The target is NAD(P)H-dependent oxidoreductase subunit E from Eubacteriales, though the sequence shown may be only one domain of it.

Target sequence: MGYMRSKVIEENKMRGGLLDTLKAVQAGEGFLSDEAIAEIAEAYGKFPSEVYETATFYTMLSVGRKADHIVEVCGSTCCDAADAKKVMKAISTELGIAPGEITDDRKWFFRRCECLGRCDTAPNVVMDGELITNATADSVIASIRKAGE

The binder is a 94-residue helical minibinder, and its starting sequence is the first reference.

Starting binder: SRKREMERYFEEFLRLIKEAIKTDDDKESRRLIKELIKTLRKILELEPDRTIEYAIELLERALKLKAEDRLEKFFELLKAVRFVRRVFRRKNAN

Predicted starting complex, target first:
């Protein structure tokens, strides 16, 4: 059990503002649902409309809509030793986004995911639910470009 | 004019952040990030903007990262540039 919205909201309220919380919830859920917005609004003592206004102002946040595609990179100690960092940097460079963000055209969501327990095939990438083992920057970028056609 | 001066600072920021993203040297990277913050503060002196203030916070978080946290630093820079570009587009649309 990794992700709990209420815990993410509470932790980010302690350390940052509304925008940090919106980004953290999106990182965990891929987008900002009506339910997430309402819960964030309650935590901040704001009307949901105020939170909606903030969330819709920024193109890196996606209210009510998941991206067309998701790419995830396994982030564990053994995966890091197998050049996962190079793969993550390549994905970010290709898409122009950091982990937890969505592209302006809503085509791609990129995030880190929990270790898959497949360190023998690291780096592991999950693209739209499909596992890519022994990933390289070149192979992942090729897959991103093919999917975006 | 004030609008032209602000545009020059935005353009300076965009030029500097490309250098900061490309630089592998930690000392040079930190120097460039400090210059980026200075440039954004000059923009704030001309016109207050909470999105620019948040971009400064992201850059300050990048300065607190250890030298070995190069990927995390790269991610903070990417986030900051997206926020700054948002403001630049908005001001140029007027």
């Amino acid at each position: 059990m990794g992700y709990m919205r209420s815990k993410v909201i509470e932790e980010n309220k302690m350390r940052g503002g509304l925008l940090d919380t919106l980004k953290a919830v999106q990182a965990g859920e891929g987008f900002l649902s009506d339910e997430a917005i309402a819960e964030i609004a309650e935590a901040y003592g704001k009307f949901p409309s105020e939170v909606y206004e903030t969330a819709t102002f920024y193109t890196m946040l996606s209210v009510g809509r998941k991206a067309d595609h998701i790419v995830e990179v396994c982030g564990s100690t053994c995966c890091d030793a197998a050049d996962a960092k190079k793969v993550m940097k390549a994905i970010s460079t290709e898409l122009g986004i950091a982990p937890g963000e969505i592209t302006d055209d809503r085509k791609w969501f990129f995030r880190r995911c929990e270790c898959l327990g497949r360190c023998d095939t690291a780096p592991n990438v999950v693209m739209d639910g499909e596992l890519i083992t022994n990933a390289t920057a070149d192979s992942v970028i090729a897959s991103i470009r093919k999917a975006g056609e | 004019s004030r609008k032209r001066e602000m545009e020059r600072y935005f353009e300076e920021f965009l030029r500097l952040i490309k250098e900061a993203i490309k630089t592998d040297d930690d000392k040079e990277s930190r120097r460039l990030i400090k210059e980026l913050i200075k440039t954004l503060r000059k923009i704030l002196e001309l016109e207050p903007d909470r999105t620019i203030e948040y971009a400064i916070e992201l850059l300050e978080r990048a300065l607190k990262l250890k030298a070995e946290d190069r990927l995390e630093k790269f991610f903070e820079l990417l986030k900051a540039v997206r926020f700054v570009r948002r403001v630049f587009r908005r001001k140029n649309a007027n």

The starting site is mixed. Target L19, F57, Y58 and M60 offer greasy and aromatic surface, as do I97, A98 and P99 in a loop. Around them lie positive charges (K23, K85, K89, R112) and negative ones (D20, E101, D104). Binder helix 4 covers most of this, with helix 3 alongside. Structures and binding effects alike are computed, by scoring interfaces that a model generates; nothing here is measured.

## Positions 71 and 86

Does the variant with L to S at position 71 and R to H at position 86 retain less affinity for the target than the reference? Yes, far less, by prediction, so the reference stays. Both residues sit on helix 4. L71 lies against target K85, M88 and K89, while R86 hydrogen-bonds to the backbone of F57 and packs on it. With S71 and H86, the model finds no placement it trusts. Serine probably offers too little greasy surface, but the paired edits can't be separated.

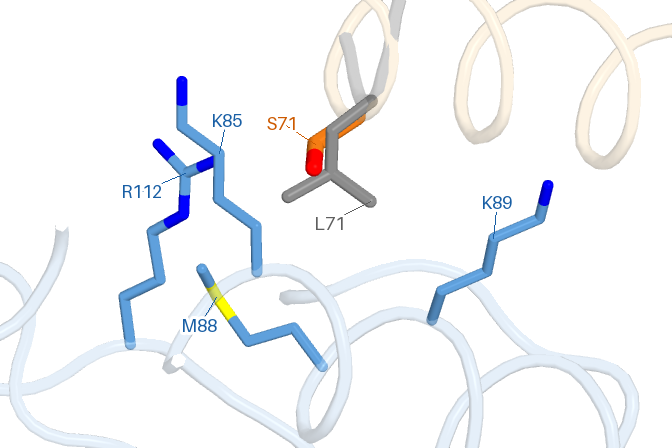
L to S at position 71, with the old side chain gray, the new one orange and target residues K85, M88, K89 and R112 blue, laid onto the earlier design's pose. These views use one predicted model apiece and draw its polar contacts as dashes; the discussion ignores those that don't recur across predictions.

## Position 58

Weaker or stronger: the binder with L to T at position 58? Much stronger, by prediction, and this variant becomes the reference. On helix 3, L58 only grazes target K23, and T58 makes no lasting contact. Nearby, Y54 swaps its contacts with D20 for packing on Y58, F75 gains S92, and R61 loses its salt bridge with D20 and ends up near K23, a like charge. These contacts don't explain so large a gain.

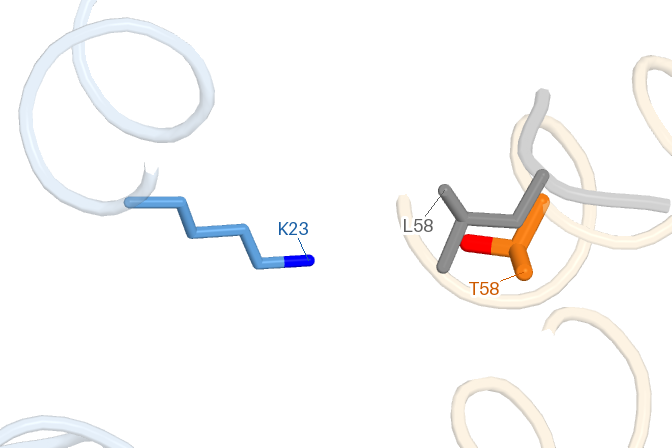
L to T at position 58, with target residue K23.

## Positions 75 and 86

I need a binder at least as good as the reference. Does the variant with F to Y at position 75 and R to M at position 86 clear that bar? No, it is predicted to fall far short, and the reference is kept. On helix 4, F75 packs on target S92, A98 and P99; Y75 holds none of them steadily. R86 gives up its hydrogen bond to the F57 backbone, and M86 rests on V126 and G129 instead as the whole pose shifts. Methionine's uncharged side chain can't replace that hydrogen bond, which may contribute.

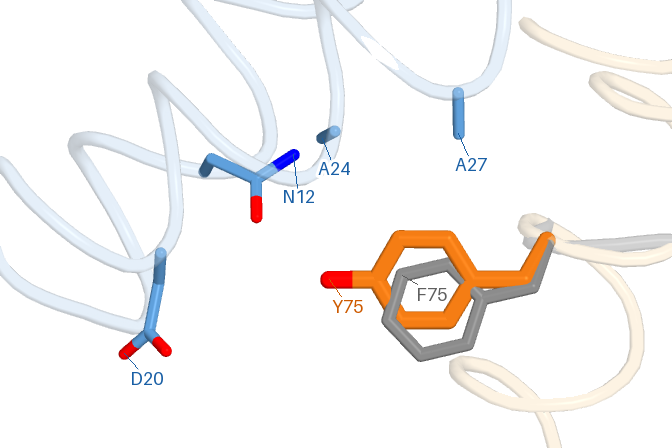
F to Y at position 75, with the old binder laid onto the new pose and target residues N12, D20, A24 and A27.

## Positions 54 and 78

What happens to binding if we go with Y to L at position 54 and R in place of L at position 78? It gets much weaker, by prediction, and the reference doesn't change. Y54, on helix 3, packs on target L19 and Y58. L78, on helix 4, lightly touches S92, I97 and A98. Neither new side chain gets a reliable placement. A charged arginine probably suits the greasy I97 and A98 poorly, though the loss of the aromatic ring at 54 could matter as well.

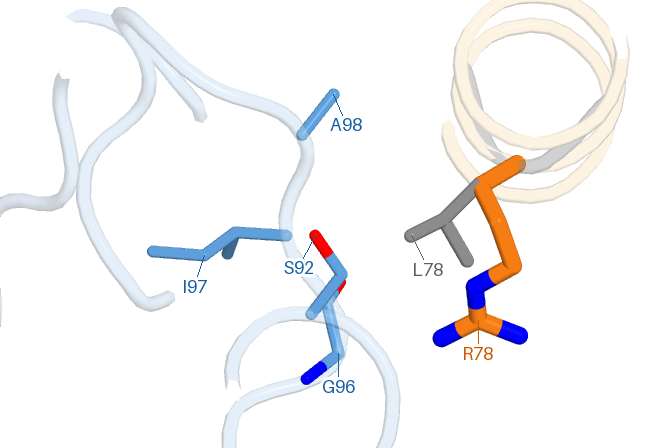
L to R at position 78, laid onto the earlier design's pose, with target residues S92, G96, I97 and A98.

## Positions 61 and 74

Describe the change in predicted affinity resulting from R to K at position 61 and F to A at position 74. Predicted affinity falls sharply, so the reference stands. R61, on helix 3, sits near target K23, and K61 would keep that positive charge. F74, on helix 4, packs on K89, where alanine has little to offer. The model commits to no pose. Lost bulk at 74 is a plausible cause, but this pair alone can't show it.

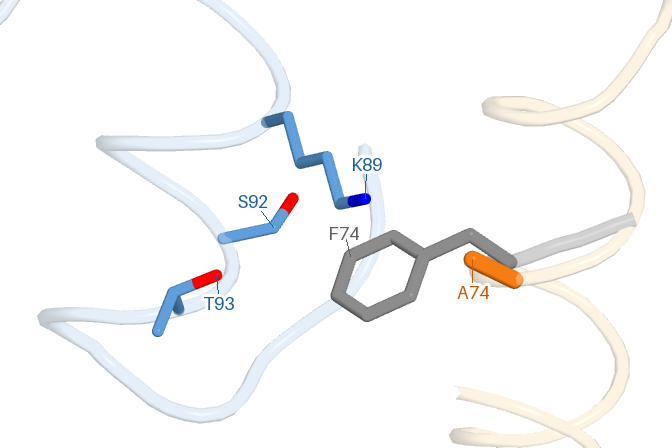
F to A at position 74, laid onto the earlier design's pose, with target residues K89, S92 and T93.

## Positions 83 and 89

Does the variant with F to P at position 83 and R to H at position 89 retain less affinity for the target than the reference? No, it is predicted to retain about the same, and the reference is not replaced. Both positions are on helix 4. F83 packs on target L19, Y58 and M60; P83 keeps only M60. R89 has a salt bridge with D104, which H89 loses. F74 gains S92, while Y54 loses Y58 and F75 loses S92. Proline usually disturbs a helix, and the contacts don't explain why so little changes.

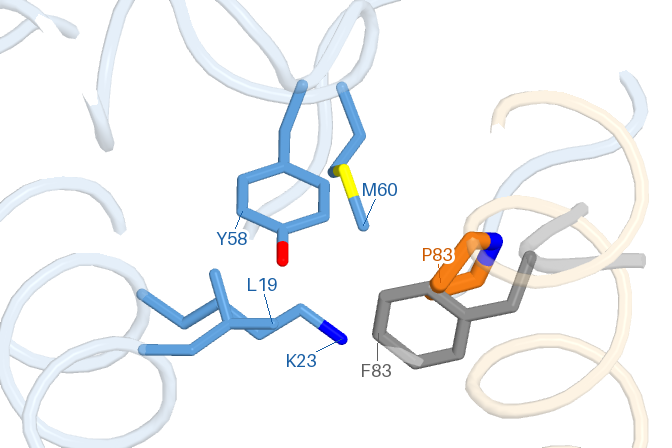
F to P at position 83, with target residues L19, K23, Y58 and M60.

## Position 74

Weaker or stronger: the binder with only F to A at position 74? Much weaker, by prediction, and the reference holds its place. This substitution now stands alone, and it is enough to leave the model without a dependable pose. F74 packs on target K89, and alanine is probably too small to fill that space. What R to K at position 61 does by itself remains unknown.

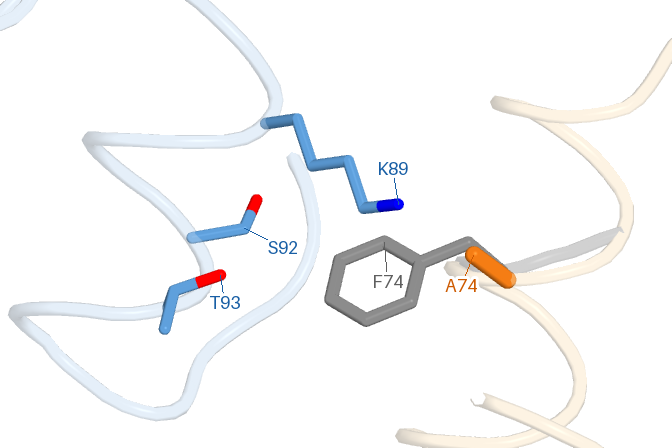
F to A at position 74, laid onto the earlier design's pose, with target residues K89, S92 and T93.

## Positions 72 and 86

I need a binder at least as good as the reference. Does the variant with E to P at position 72 and R to K at position 86 clear that bar? No, it is predicted to be far worse, and the reference carries on. On helix 4, E72 forms a salt bridge with target R112, and R86 hydrogen-bonds to the F57 backbone. Neither P72 nor K86 is placed with confidence. Proline has no charge to offer R112, a likely handicap, but the share due to K86 is unclear.

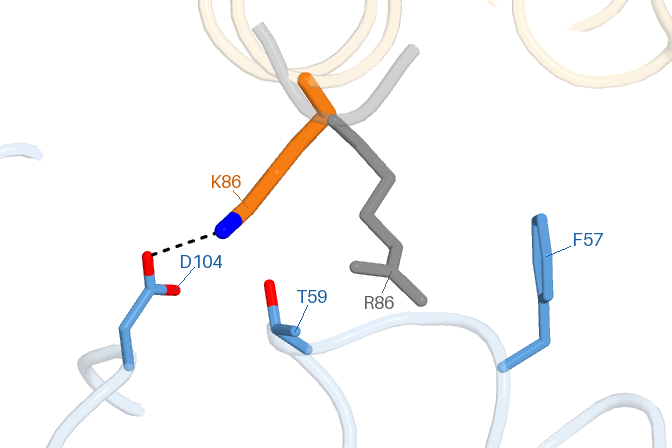
R to K at position 86, with target residues F57, T59 and D104.

## Positions 72 and 82

What happens to binding if we go with E to W at position 72 and R to H at position 82? It becomes much weaker, by prediction, and the reference remains. E72 again starts from its salt bridge with target R112. R82, also on helix 4, does more: it packs on M60, pairs with E101 and D104, and hydrogen-bonds to the I102 backbone. No confident pose survives for W72 or H82. Tryptophan lacks the negative charge and histidine carries positive charge less reliably, so lost pairing is a reasonable inference.

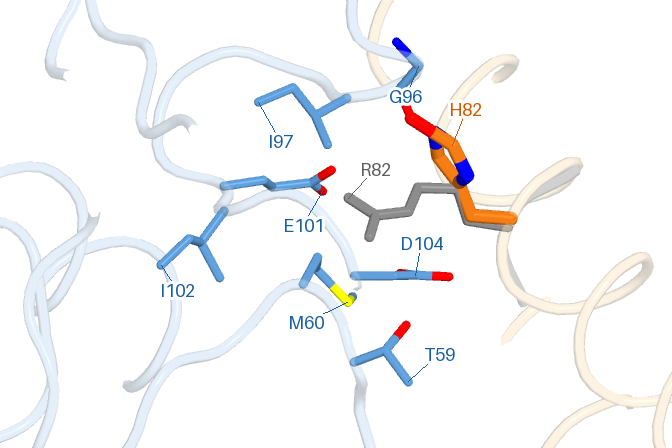
R to H at position 82, with target residues T59, M60, G96, I97, E101, I102 and D104.

## Positions 74 and 83

Describe the change in predicted affinity resulting from F to L at position 74 and F to Y at position 83. Predicted affinity holds roughly steady, and the reference is retained. L74 still packs on target K89. Y83 keeps L19, Y58 and M60 and adds a hydrogen bond to K23. T51 also gains F57, and R82 the T59 backbone. Both replacements keep substantial greasy surface, which probably explains why they are tolerated.

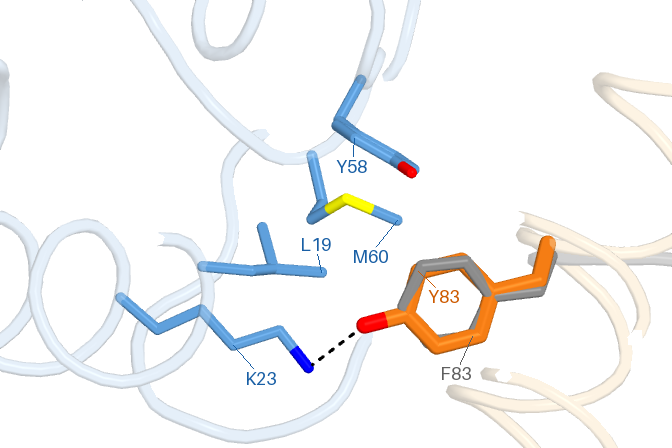
F to Y at position 83, with target residues L19, K23, Y58 and M60.

## Positions 35 and 79

Does the variant with E to R at position 35 and K to R at position 79 retain less affinity for the target than the reference? No, it is predicted to hold more, and it becomes the new reference. Position 35, on helix 2, has no steady target contact before or after. On helix 4, K79 packs on target A98; R79 keeps that and adds a hydrogen bond to the P99 backbone, despite the like charge of K23 nearby. That bond may help, though the role of R35 is untested.

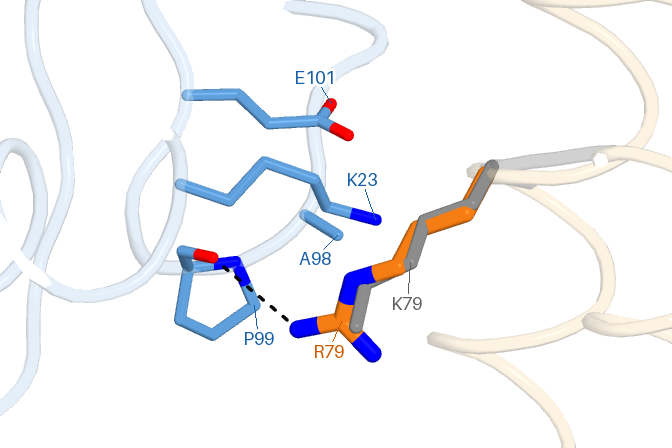
K to R at position 79, with target residues K23, A98, P99 and E101.

## Positions 51 and 90

Weaker or stronger: the binder with T to I at position 51 and R to K at position 90? Weaker, by prediction, so the reference stays put. On helix 3, T51 packs on and hydrogen-bonds to target Y58; I51 packs on F57 and Y58 but can't make that bond. On helix 4, R90 packs on F57, which K90 hardly reaches. L78 gains I97. The missing hydrogen bond is one possible reason, but the edits came together.

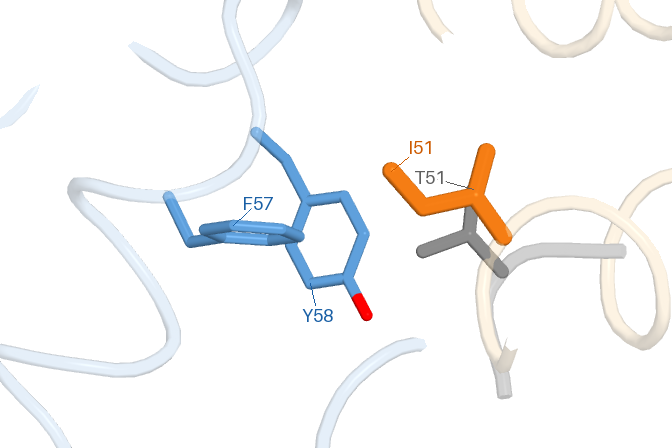
T to I at position 51, with target residues F57 and Y58.

## Positions 78 and 83

I need a binder at least as good as the reference. Does the variant with M at both 78 and 83, in place of L and F, clear that bar? No, it is predicted to fall short, and the reference is unchanged. On helix 4, L78 packs on target S92, while M78 moves to G96. F83 packs on L19, Y58 and M60, and M83 holds none of them. T51 loses its hydrogen bond to Y58, and R86 and R90 lose their packing on F57. So much contact lost together fits a weaker interface, without singling out either edit.

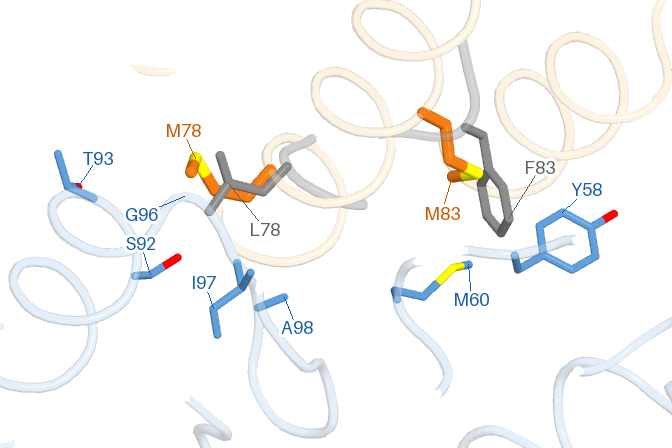
L to M at position 78 and F to M at position 83, with target residues Y58, M60, S92, T93, G96, I97 and A98.

## Positions 75 and 86 again

What happens to binding if we go with F to R at position 75 and R to Y at position 86? It weakens greatly, by prediction, and the reference survives. F75 packs on target S92, A98 and P99; R86 packs on F57 and hydrogen-bonds to its backbone. The model can't settle R75 or Y86. A charge at 75 probably sits badly against A98 and P99, though Y86 may share the blame.

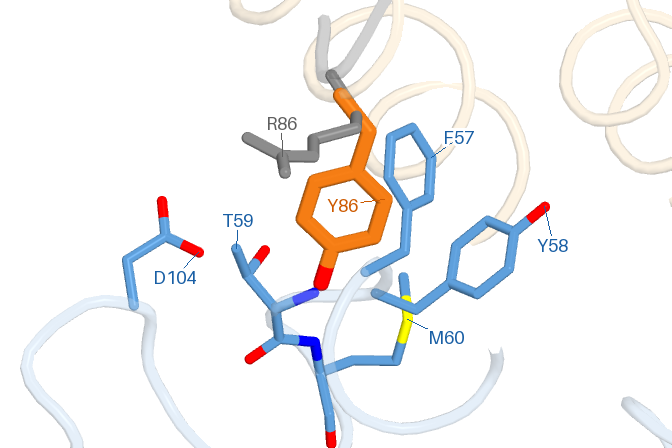
R to Y at position 86, laid onto the earlier design's pose, with target residues F57, Y58, T59, M60 and D104.

## Position 58 again

Describe the change in predicted affinity resulting from T to L at position 58. Predicted affinity stays about level, and the reference keeps T58. L58 merely brushes target K23. Y54 regains D20 and a hydrogen bond to K23 but loses Y58, while F75 and L78 lose S92. Gains and losses may offset each other. Since restoring leucine costs little here, the earlier large gain at this position remains unexplained.

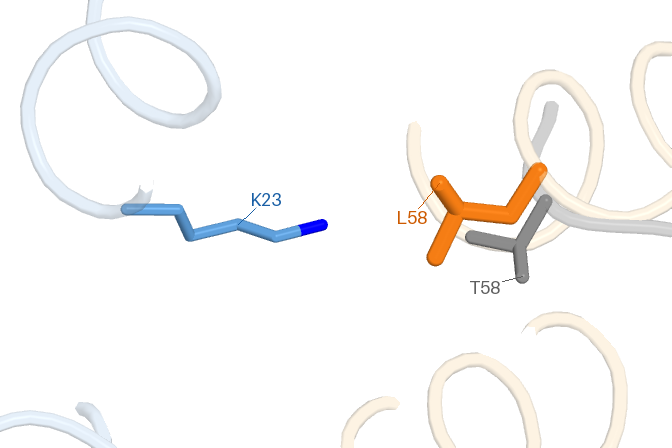
T to L at position 58, with target residue K23.

## Positions 14 and 77

Does the variant with L to F at position 14 and L to A at position 77 retain less affinity for the target than the reference? No, it is predicted to hold more, and it becomes the reference. Neither position, on helices 1 and 4 respectively, steadily touches the target before or after. Yet the pose shifts: K18 reaches target T93, and I21 packs on K89 and T93, while T51 loses Y58 and Y54 loses L19. The contacts don't show which substitution is responsible, or how.

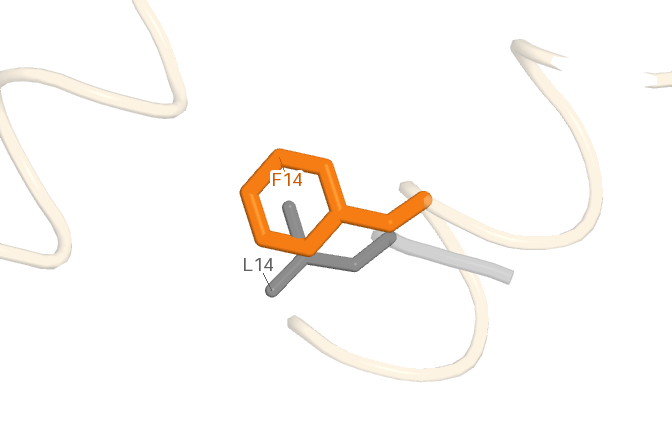
L to F at position 14, with the old binder laid onto the new pose and no target residue close enough to be drawn.

## What this target wants from a binder

The last variant is the best overall, predicted to bind far better than the start. It carries L14F, E35R, L58T, L77A and K79R.

Final binder: SRKREMERYFEEFFRLIKEAIKTDDDKESRRLIKRLIKTLRKILELEPDRTIEYAIETLERALKLKAEDRLEKFFEALRAVRFVRRVFRRKNAN

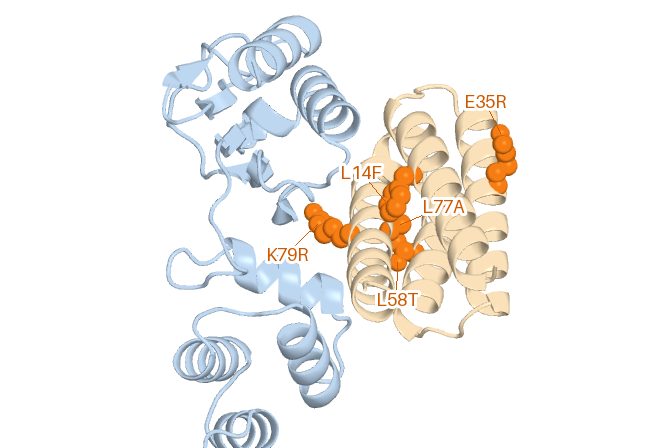
The whole final complex, with the target pale blue, the binder pale orange and the side chains that differ from the start shown as orange spheres.

In the final predicted pose, helix 4 carries most of the interface. The predictions favor greasy side chains at 71, 75, 78 and 83: L71 lies along target K85 and K89, F75 and L78 cover the loop around I97 to P99, and F83 sits among I37, A38, P48 and Y52. They also favor arginines facing acids: R79 with E53, R82 with E101 and D104, R85 with D104, R86 with D34, and R90 with D34 and E35. Helix 1 adds K18 and I21, and D24 pairs with K89.

Most edits were judged in earlier poses, so their lessons carry over with caution. The clearest is to avoid alanine at 74, which fails alone, whereas leucine there is tolerated alongside Y83. Every replacement of R86 (H, M, K or Y) coincides with a large predicted loss, but always with a partner edit. The same doubt covers serine at 71, arginine at 75 or 78, histidine at 82, and proline or tryptophan at 72. Position 83 looks more forgiving: tyrosine and even proline roughly hold level in their pairs, while methionine, paired with M78, does worse. Position 58 is unsettled, and the benefits at 14, 35 and 77 can't be traced to direct contacts.